Mutating a minibinder against a transcriptional repressor

The target is a transcriptional repressor, or possibly one domain of it: MRKAPLGPGRRQTEQRRLVWDAIQALGAHCTPEEITARIQAERPSFPRSTVYRALEAFTVAGALRPVRLGAGPTHYEIAGEDHQHAICQVCEGILHLEDSLLEELEEHLEERHRFKPLRTEVLVIGVCDSCARSARPQRQGKRNLEHVHYGA

The starting binder is: SEAAREKDALFDAAEASDDPAERRRLMIRFFQVADNNGLPVDVDQLRRFVRRAGMTDAPPSVLDDAEKLQFFIMDRLIDEERAAAQ

Here is the predicted structure of the unmutated complex.
């Protein structure tokens, strides 16, 4: 007897693997356009719709987290990686947060609420100082923002 | 070609529909047919859809580029579909 001929797996599995490999290669949060462009660099006819289907499947499975940055495109991050960052919703610049802030939050939860954190992921969505001061703020794409401490 | 006629019929049906969920499904199918068959998408059609759908935050650089506008529209349609499934 033929094994389940209705299994979608081989072609969809290969297409999903190509999308997953592209996400891993792009790193941090990435957009469907970036993912598509990376795959199409080697496979020019790879359908954009296949990228979206894979992203939805990975999101439903809990492997990716979609992040909406204001009016901009949805970004996707691999769920379960320990990292903490803030994203400017205007220019999409990234500010990496210090691990010590996360440790303080986890200690507070354990000490004050007897809540044992098993995993903590921090994403802050806001506006960087440069964009907040600009008369004409505009998207500049993924960039690491300078780590500048103001005050004190 | 048959695929080109199907693509155009899907857009026409989406334009004629008063049901937002049906419009969303038809437009997603429209893009699938275009992508799977390497068919061009008319930027003026996409601009009409954006206006009717109330997607007024598309910047001029996106509105002037058919490929960027396609990504913009798909992003919003998928987001809406995800929210509707919650």
């Amino acid at each position: 007897m033929r094994k389940a001929p209705l299994g979608p797996g081989r072609r969809q599995t290969e297409q999903r693997r190509l999308v997953w490999d592209a996400i891993q290669a792009l790193g941090a949060h990435c957009t469907p356009e970036e993912i598509t462009a990376r795959i199409q660099a080697e496979r020019p006819s790879f359908p954009r719709s296949t990228v979206y289907r894979a992203l939805e499947a990975f999101t439903v499975a809990g492997a990716l987290r979609p992040v909406r940055l204001g009016a901009g495109p949805t970004h996707y991050e691999i769920a379960g990686e320990d990292h903490q960052h803030a994203i400017c919703q205007v220019c999409e610049g990234i500010l990496h947060l210090e691990d010590s802030l996360l440790e303080e939050l986890e200690e507070h939860l354990e000490e004050r609420h007897r809540f044992k954190p098993l995993r903590t992921e921090v994403l802050v969505i806001g506006v960087c100082d440069s964009c907040a001061r600009s008369a004409r703020p505009q998207r500049q794409g993924k960039r690491n923002l300078e780590h500048v401490h103001y005050g004190a | 070609s048959e695929a080109a006629r199907e693509k155009d019929a899907l857009f026409d049906a989406a334009e004629a529909s008063d049901d937002p969920a049906e419009r969303r499904r038809l437009m997603i199918r429209f893009f699938q047919v275009a992508d799977n068959n390497g068919l061009p998408v008319d930027v003026d059609q996409l601009r009409r859809f954006v206006r009717r759908a109330g997607m007024t935050d598309a910047p001029p650089s996106v509105l002037d580029d058919a490929e960027k506008l396609q990504f913009f529209i798909m992003d919003r349609l998928i987001d809406e579909e995800r929210a509707a499934a919650q």

Every structure and binding outcome here is predicted from a computed model of the interface, and none is measured.

Problem 1. In which direction do the binder mutations K68Y, D75E, I78R and R82K together push predicted binding?

Solution. Downward, so the start remains the running best. In its fifth helix, K68, D75 and R82 form salt bridges with target E33, R68 and E56 respectively, while I78 rests against target Y52. The variant cannot be placed reliably on the target, and no single mutation can be blamed.

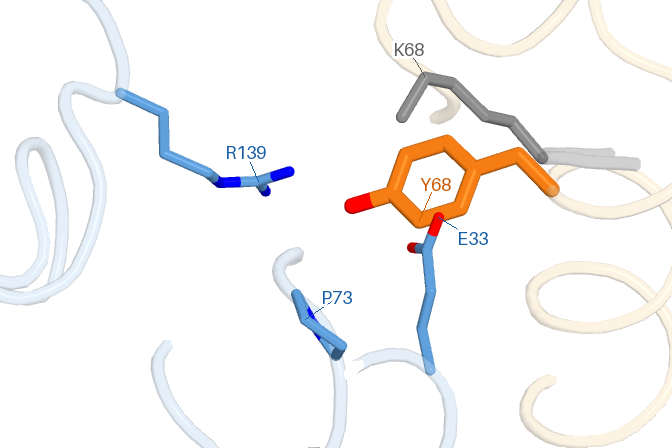
K68Y, overlaid on the earlier pose near target E33, P73 and R139, with the old side chain gray, the new one orange and target residues blue. Only one of the repeated predictions is pictured each time, with dashes for its possible hydrogen bonds; the text counts only contacts that most of the models share.

Problem 2. Would dropping the variant with D35W, F71L, R76N and R82W mean missing a better predicted binder?

Solution. No, predicted binding declines. Binder D35 and R82 normally pair with target R48 and E56, which neutral tryptophans cannot do by charge. Leucine also shrinks binder F71, which lies against target P32, E33, T36, R48 and Y52. Any of these may matter, but the new binding geometry is uncertain.

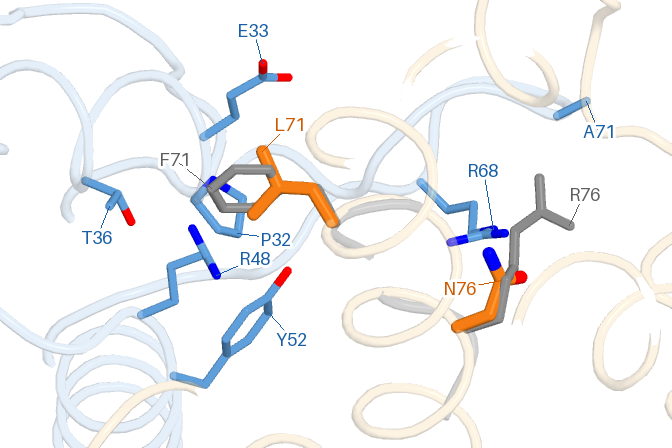
F71L and R76N, overlaid on the earlier pose near target R48, Y52, R68 and A71.

Problem 3. Describe the change in predicted affinity resulting from D57L.

Solution. Predicted affinity falls. D57 sits in a binder loop and only grazes target A71, and the variant has no dependable pose. The contacts do not explain this loss.

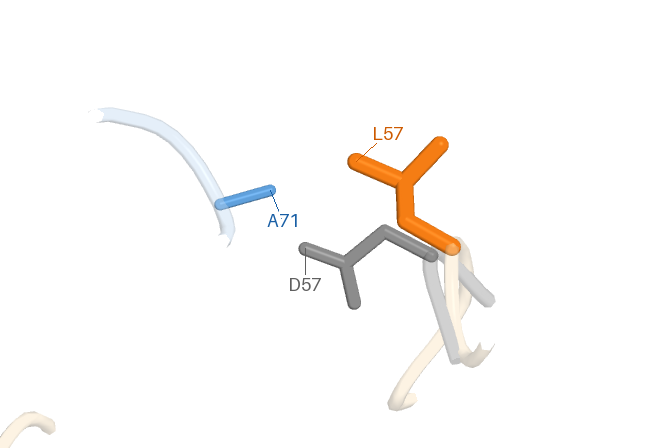
D57L, overlaid on the earlier pose near target A71.

Problem 4. True or false: compared with the running best, R82Q changes predicted binding very little.

Solution. False; predicted binding deteriorates. Binder R82 forms a salt bridge with target E56, leans on target P66 and hydrogen-bonds to target Y76. Glutamine is shorter and uncharged, so it probably cannot maintain this network, although the model leaves its placement unresolved.

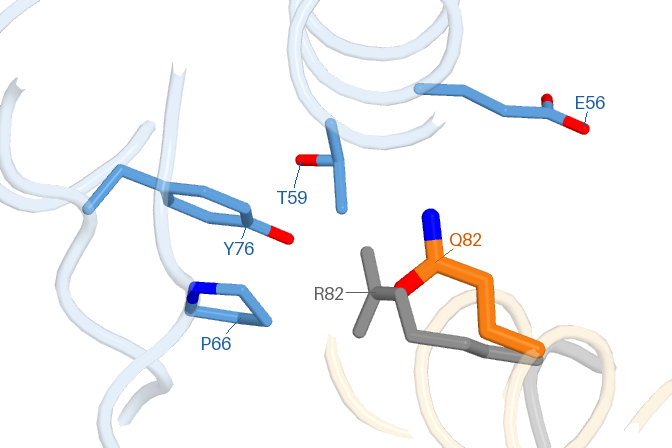
R82Q beside target E56, T59, P66 and Y76.

Problem 5. Which way do D57A, F71L, D75I and D79P together move predicted binding?

Solution. Downward, and the start still leads. Isoleucine cannot reproduce binder D75's salt bridge to target R68 or its hydrogen bonds to target T74, and proline at 79 may distort the binder's fifth helix. With four mutations and no trustworthy pose, these remain possibilities.

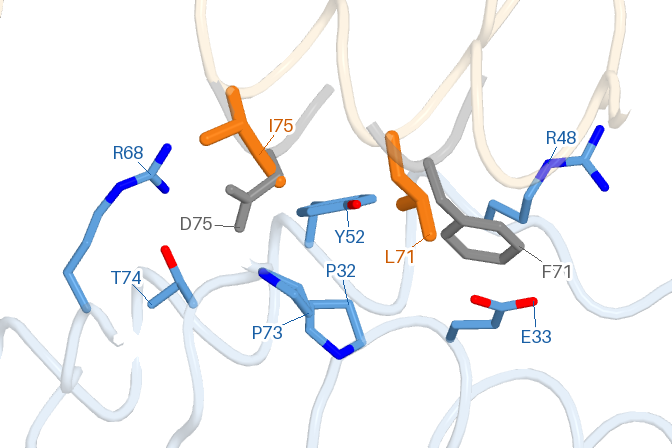
F71L and D75I, overlaid on the earlier pose near target R48, Y52, R68 and T74.

Problem 6. Suppose we leave I78Y out of the panel. Do we miss a better predicted binder?

Solution. Yes; it is predicted to bind better and becomes the running best. Both side chains contact target Y52 from the fifth helix, but tyrosine's broad ring may suit that aromatic neighbor better. Binder M74 also gains contact with target R48 and S49, suggesting a snugger fit along the helix.

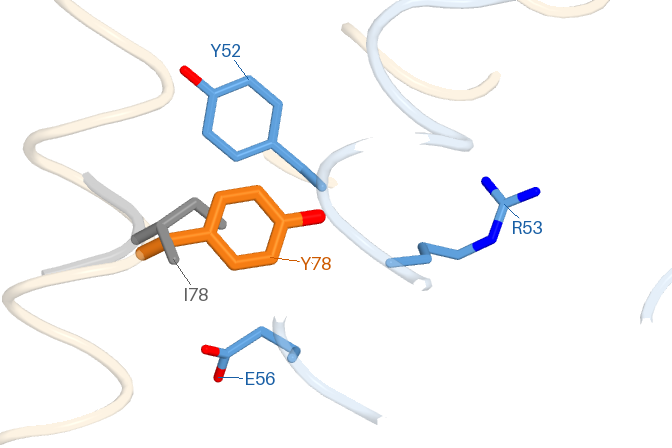
I78Y beside target Y52, R53 and E56.

Problem 7. What happens to predicted affinity with F71Y?

Solution. Predicted affinity rises, and the mutation is carried forward. The ring stays against target E33, R48 and Y52, and the residue now hydrogen-bonds to target T36. That bond plausibly outweighs the losses, which include a backbone hydrogen bond to target Y52 and binder E67's salt bridge with target R48.

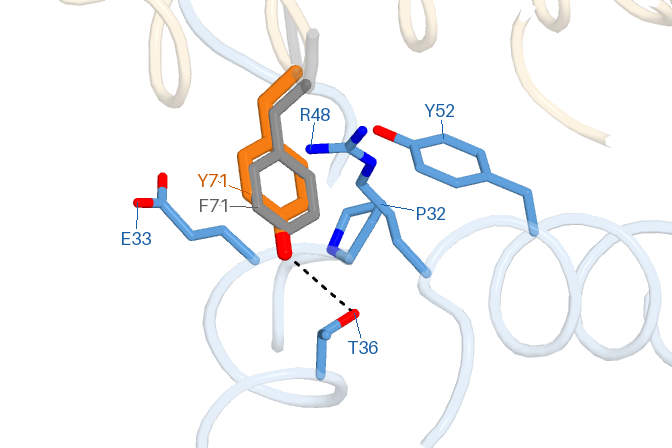
F71Y among target P32, E33, T36, R48 and Y52.

Problem 8. True or false: D35Y makes little difference to predicted binding.

Solution. False; predicted binding deteriorates sharply. From the binder's second helix, D35 pairs with target R48 and hydrogen-bonds to the backbone of target S49. A small carboxylate seems well suited to both jobs, whereas the variant with bulky, neutral tyrosine finds no convincing pose.

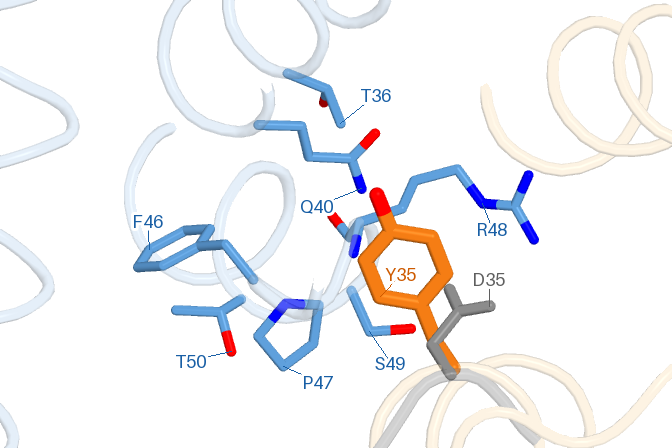
D35Y, overlaid on the earlier pose near target P47, R48, S49 and T50.

Problem 9. In which direction do N36D, Y71F, R76W and E81M together push predicted binding?

Solution. Upward, and all four enter the running best. Binder N36 only brushes target P47 and T50, whereas D36 forms a salt bridge with target R53. Binder M81 rests against target E56, where E81 has no lasting contact. R76W gives up a hydrogen bond to the backbone of target A71 but removes a positive charge near target R68; the tryptophan itself makes no steady contact.

Restoring F71 trades the hydrogen bond to target T36 for packing against target P32 and T36 and a backbone hydrogen bond to target Y52. Better charge matching may explain the gain, but this round isolates no mutation and does not show that phenylalanine beats tyrosine.

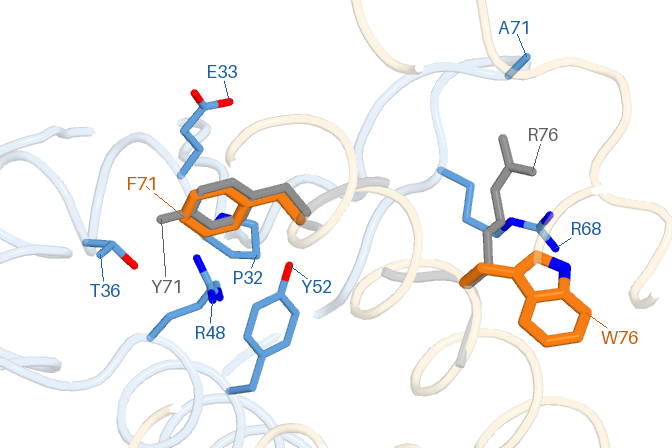
Y71F and R76W near target P32, T36, Y52, R68 and A71.

Problem 10. Would discarding Q32E cost us a better predicted binder?

Solution. No, predicted binding is about the same, so Q32 stays. This second-helix glutamine touches target S49 and R53. Glutamate adds a salt bridge to that arginine and a backbone hydrogen bond to that serine without evident benefit, perhaps because burying a charge has its own cost.

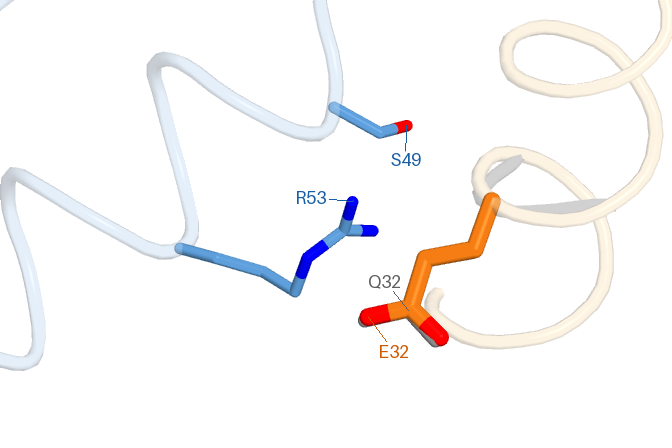
Q32E beside target S49 and R53.

Problem 11. Describe how predicted affinity responds to D75V.

Solution. Predicted affinity falls steeply. In the running best, D75 lies against target Y52 and hydrogen-bonds both to it and to the backbone of target T74. Valine's side chain can make neither bond, a likely reason for the loss, though the variant cannot be positioned with confidence.

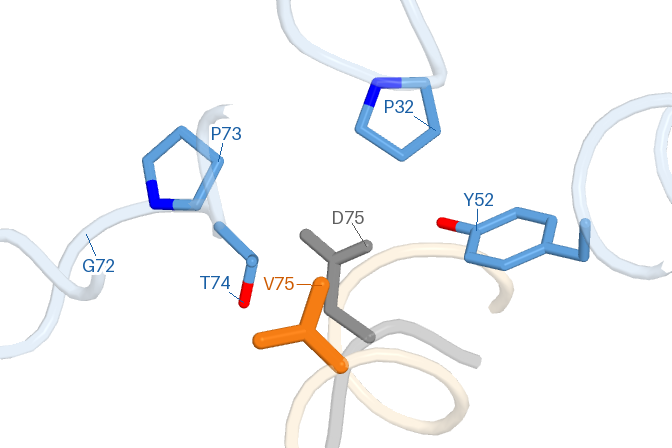
D75V, overlaid on the earlier pose near target Y52, P73 and T74.

Problem 12. True or false: R82Y leaves predicted binding close to that of the running best.

Solution. False; predicted binding is far worse. Tyrosine touches target T59 in place of arginine's partners, target E56, P66 and Y76. Binder F71 also loses contact with target P32, and binder D75 its bond to target T74. A ring appears to be a poor substitute for the charged network.

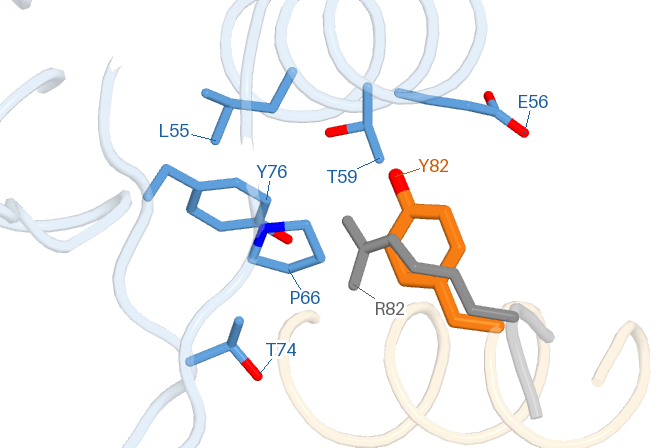
R82Y beside target E56, T59, P66 and Y76.

Problem 13. Which way does F71D send predicted binding?

Solution. Far downward. Aspartate gains a salt bridge with target R48, but loses the ring's packing and puts a negative charge near target E33. Binder D35 and K68 also lose their salt bridges to target R48 and E33, so the new pairing seems to come at the expense of existing ones.

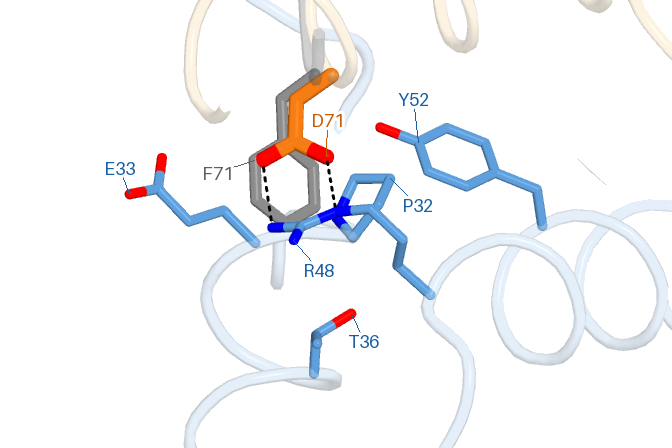
F71D among target P32, E33, T36, R48 and Y52.

Problem 14. If we skip the variant with F31I, D35P, E67Q and D75Y, do we overlook a better predicted binder?

Solution. No, predicted binding declines greatly. Binder F31 and E67 scarcely reach the target, while D35 bonds to target R48 and S49, and D75 to target Y52 and T74. Losing both aspartates and putting proline in a helix are the likely causes, but no reliable pose emerges and the effects cannot be separated.

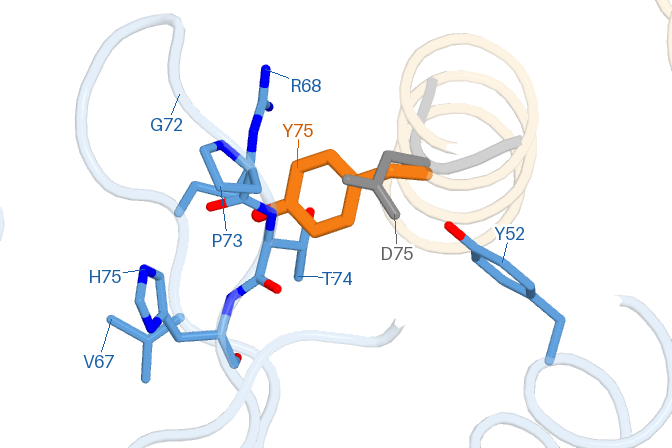
D75Y, overlaid on the earlier pose near target Y52, R68 and T74.

Problem 15. What does A58V do to predicted affinity?

Solution. Predicted affinity holds steady, and the running best keeps A58. Neither side chain at this loop position makes lasting contact with the target, which probably explains the tolerance.

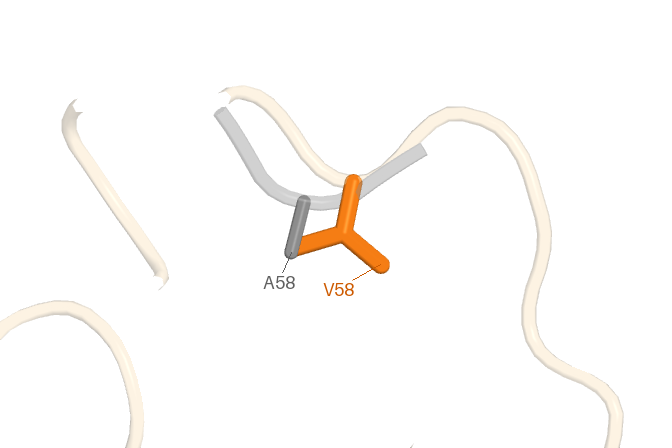
A58V, with no target residue close enough to draw.

Problem 16. True or false: together, D36E, E67R, D79A and R82F change predicted binding very little.

Solution. False; predicted binding weakens. Binder E36 keeps the salt bridge to target R53, and binder R67 gains a hydrogen bond to target Q40. However, D79A removes a salt bridge to target R68 and a hydrogen bond to target T74, while F82 offers only packing against target E56, T59 and Y76. The lost polar contacts probably outweigh the gain.

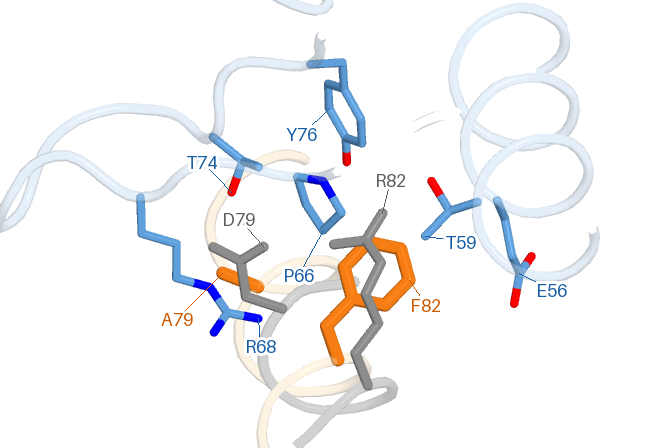
R82F and D79A near target E56, T59, R68, T74 and Y76.

Problem 17. In which direction do D18T, D35S, M74L and Y78I together shift predicted binding?

Solution. Sharply downward. Binder D18 has no steady target contact, but serine removes the charge that pairs D35 with target R48. Binder M74 and Y78 both lie against target Y52, and Y78I undoes an earlier gain. The new pose is uncertain, as is each mutation's share of the loss.

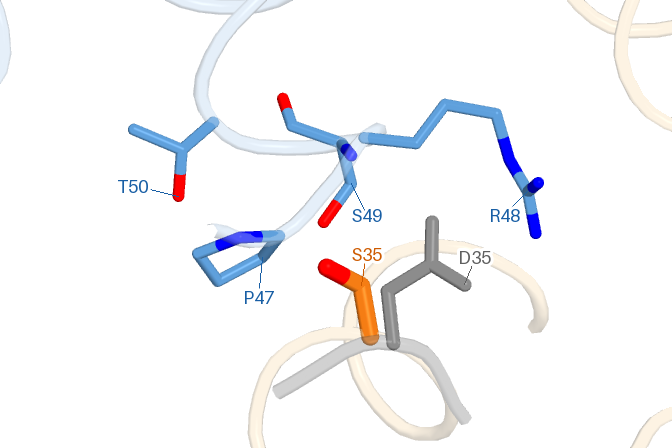
D35S, overlaid on the earlier pose near target P47, R48, S49 and T50.

Problem 18. Would dropping Q32A from the panel mean missing a better predicted binder?

Solution. No, it is predicted to bind about the same and is not kept. Alanine loses the packing against target S49 and R53, while binder residues 31 and 32 gain backbone hydrogen bonds to that serine. Together with Q32E, this suggests that the side chain here matters little.

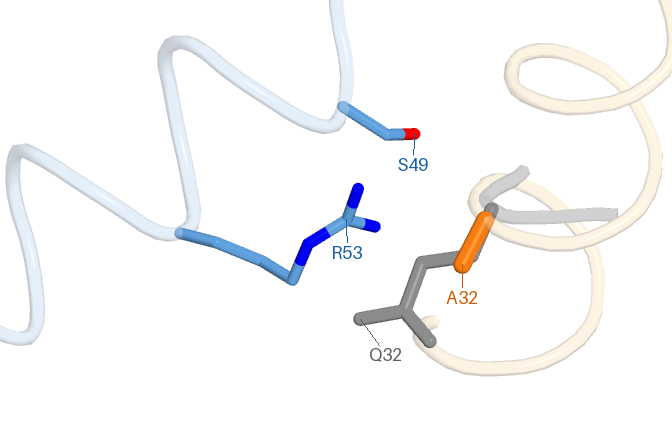
Q32A beside target S49 and R53.

The overall best comes from round 9, carries N36D, R76W, I78Y and E81M, and is predicted to bind far better than the start: SEAAREKDALFDAAEASDDPAERRRLMIRFFQVADDNGLPVDVDQLRRFVRRAGMTDAPPSVLDDAEKLQFFIMDWLYDEMRAAAQ

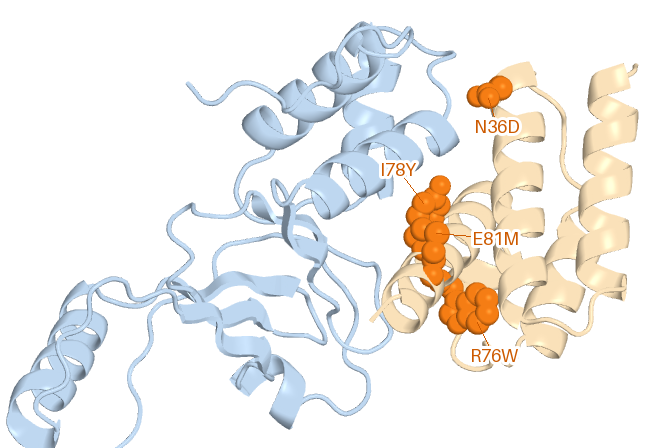
The whole final complex, with the target pale blue, the binder pale orange and side chains that differ from the start as orange spheres.

The predictions favor a binder that combines aromatic packing with well-matched charges. On the fifth helix, they favor phenylalanine or tyrosine at 71 and tyrosine at 78, which join M74 around target Y52. They also favor aspartate at 35 for target R48 and S49, aspartate at 75 for target Y52 and T74, and arginine at 82 for target E56 and Y76. Binder D36, K68 and D79 add salt bridges to target R53, E33 and R68, though none is tested alone.

Binder positions 32 and 58 tolerate the mutations tried. The predictions disfavor an acid at 71, a neutral replacement for R82, bulky or hydrophobic replacements for D35 and D75, and, for unclear reasons, leucine at 57.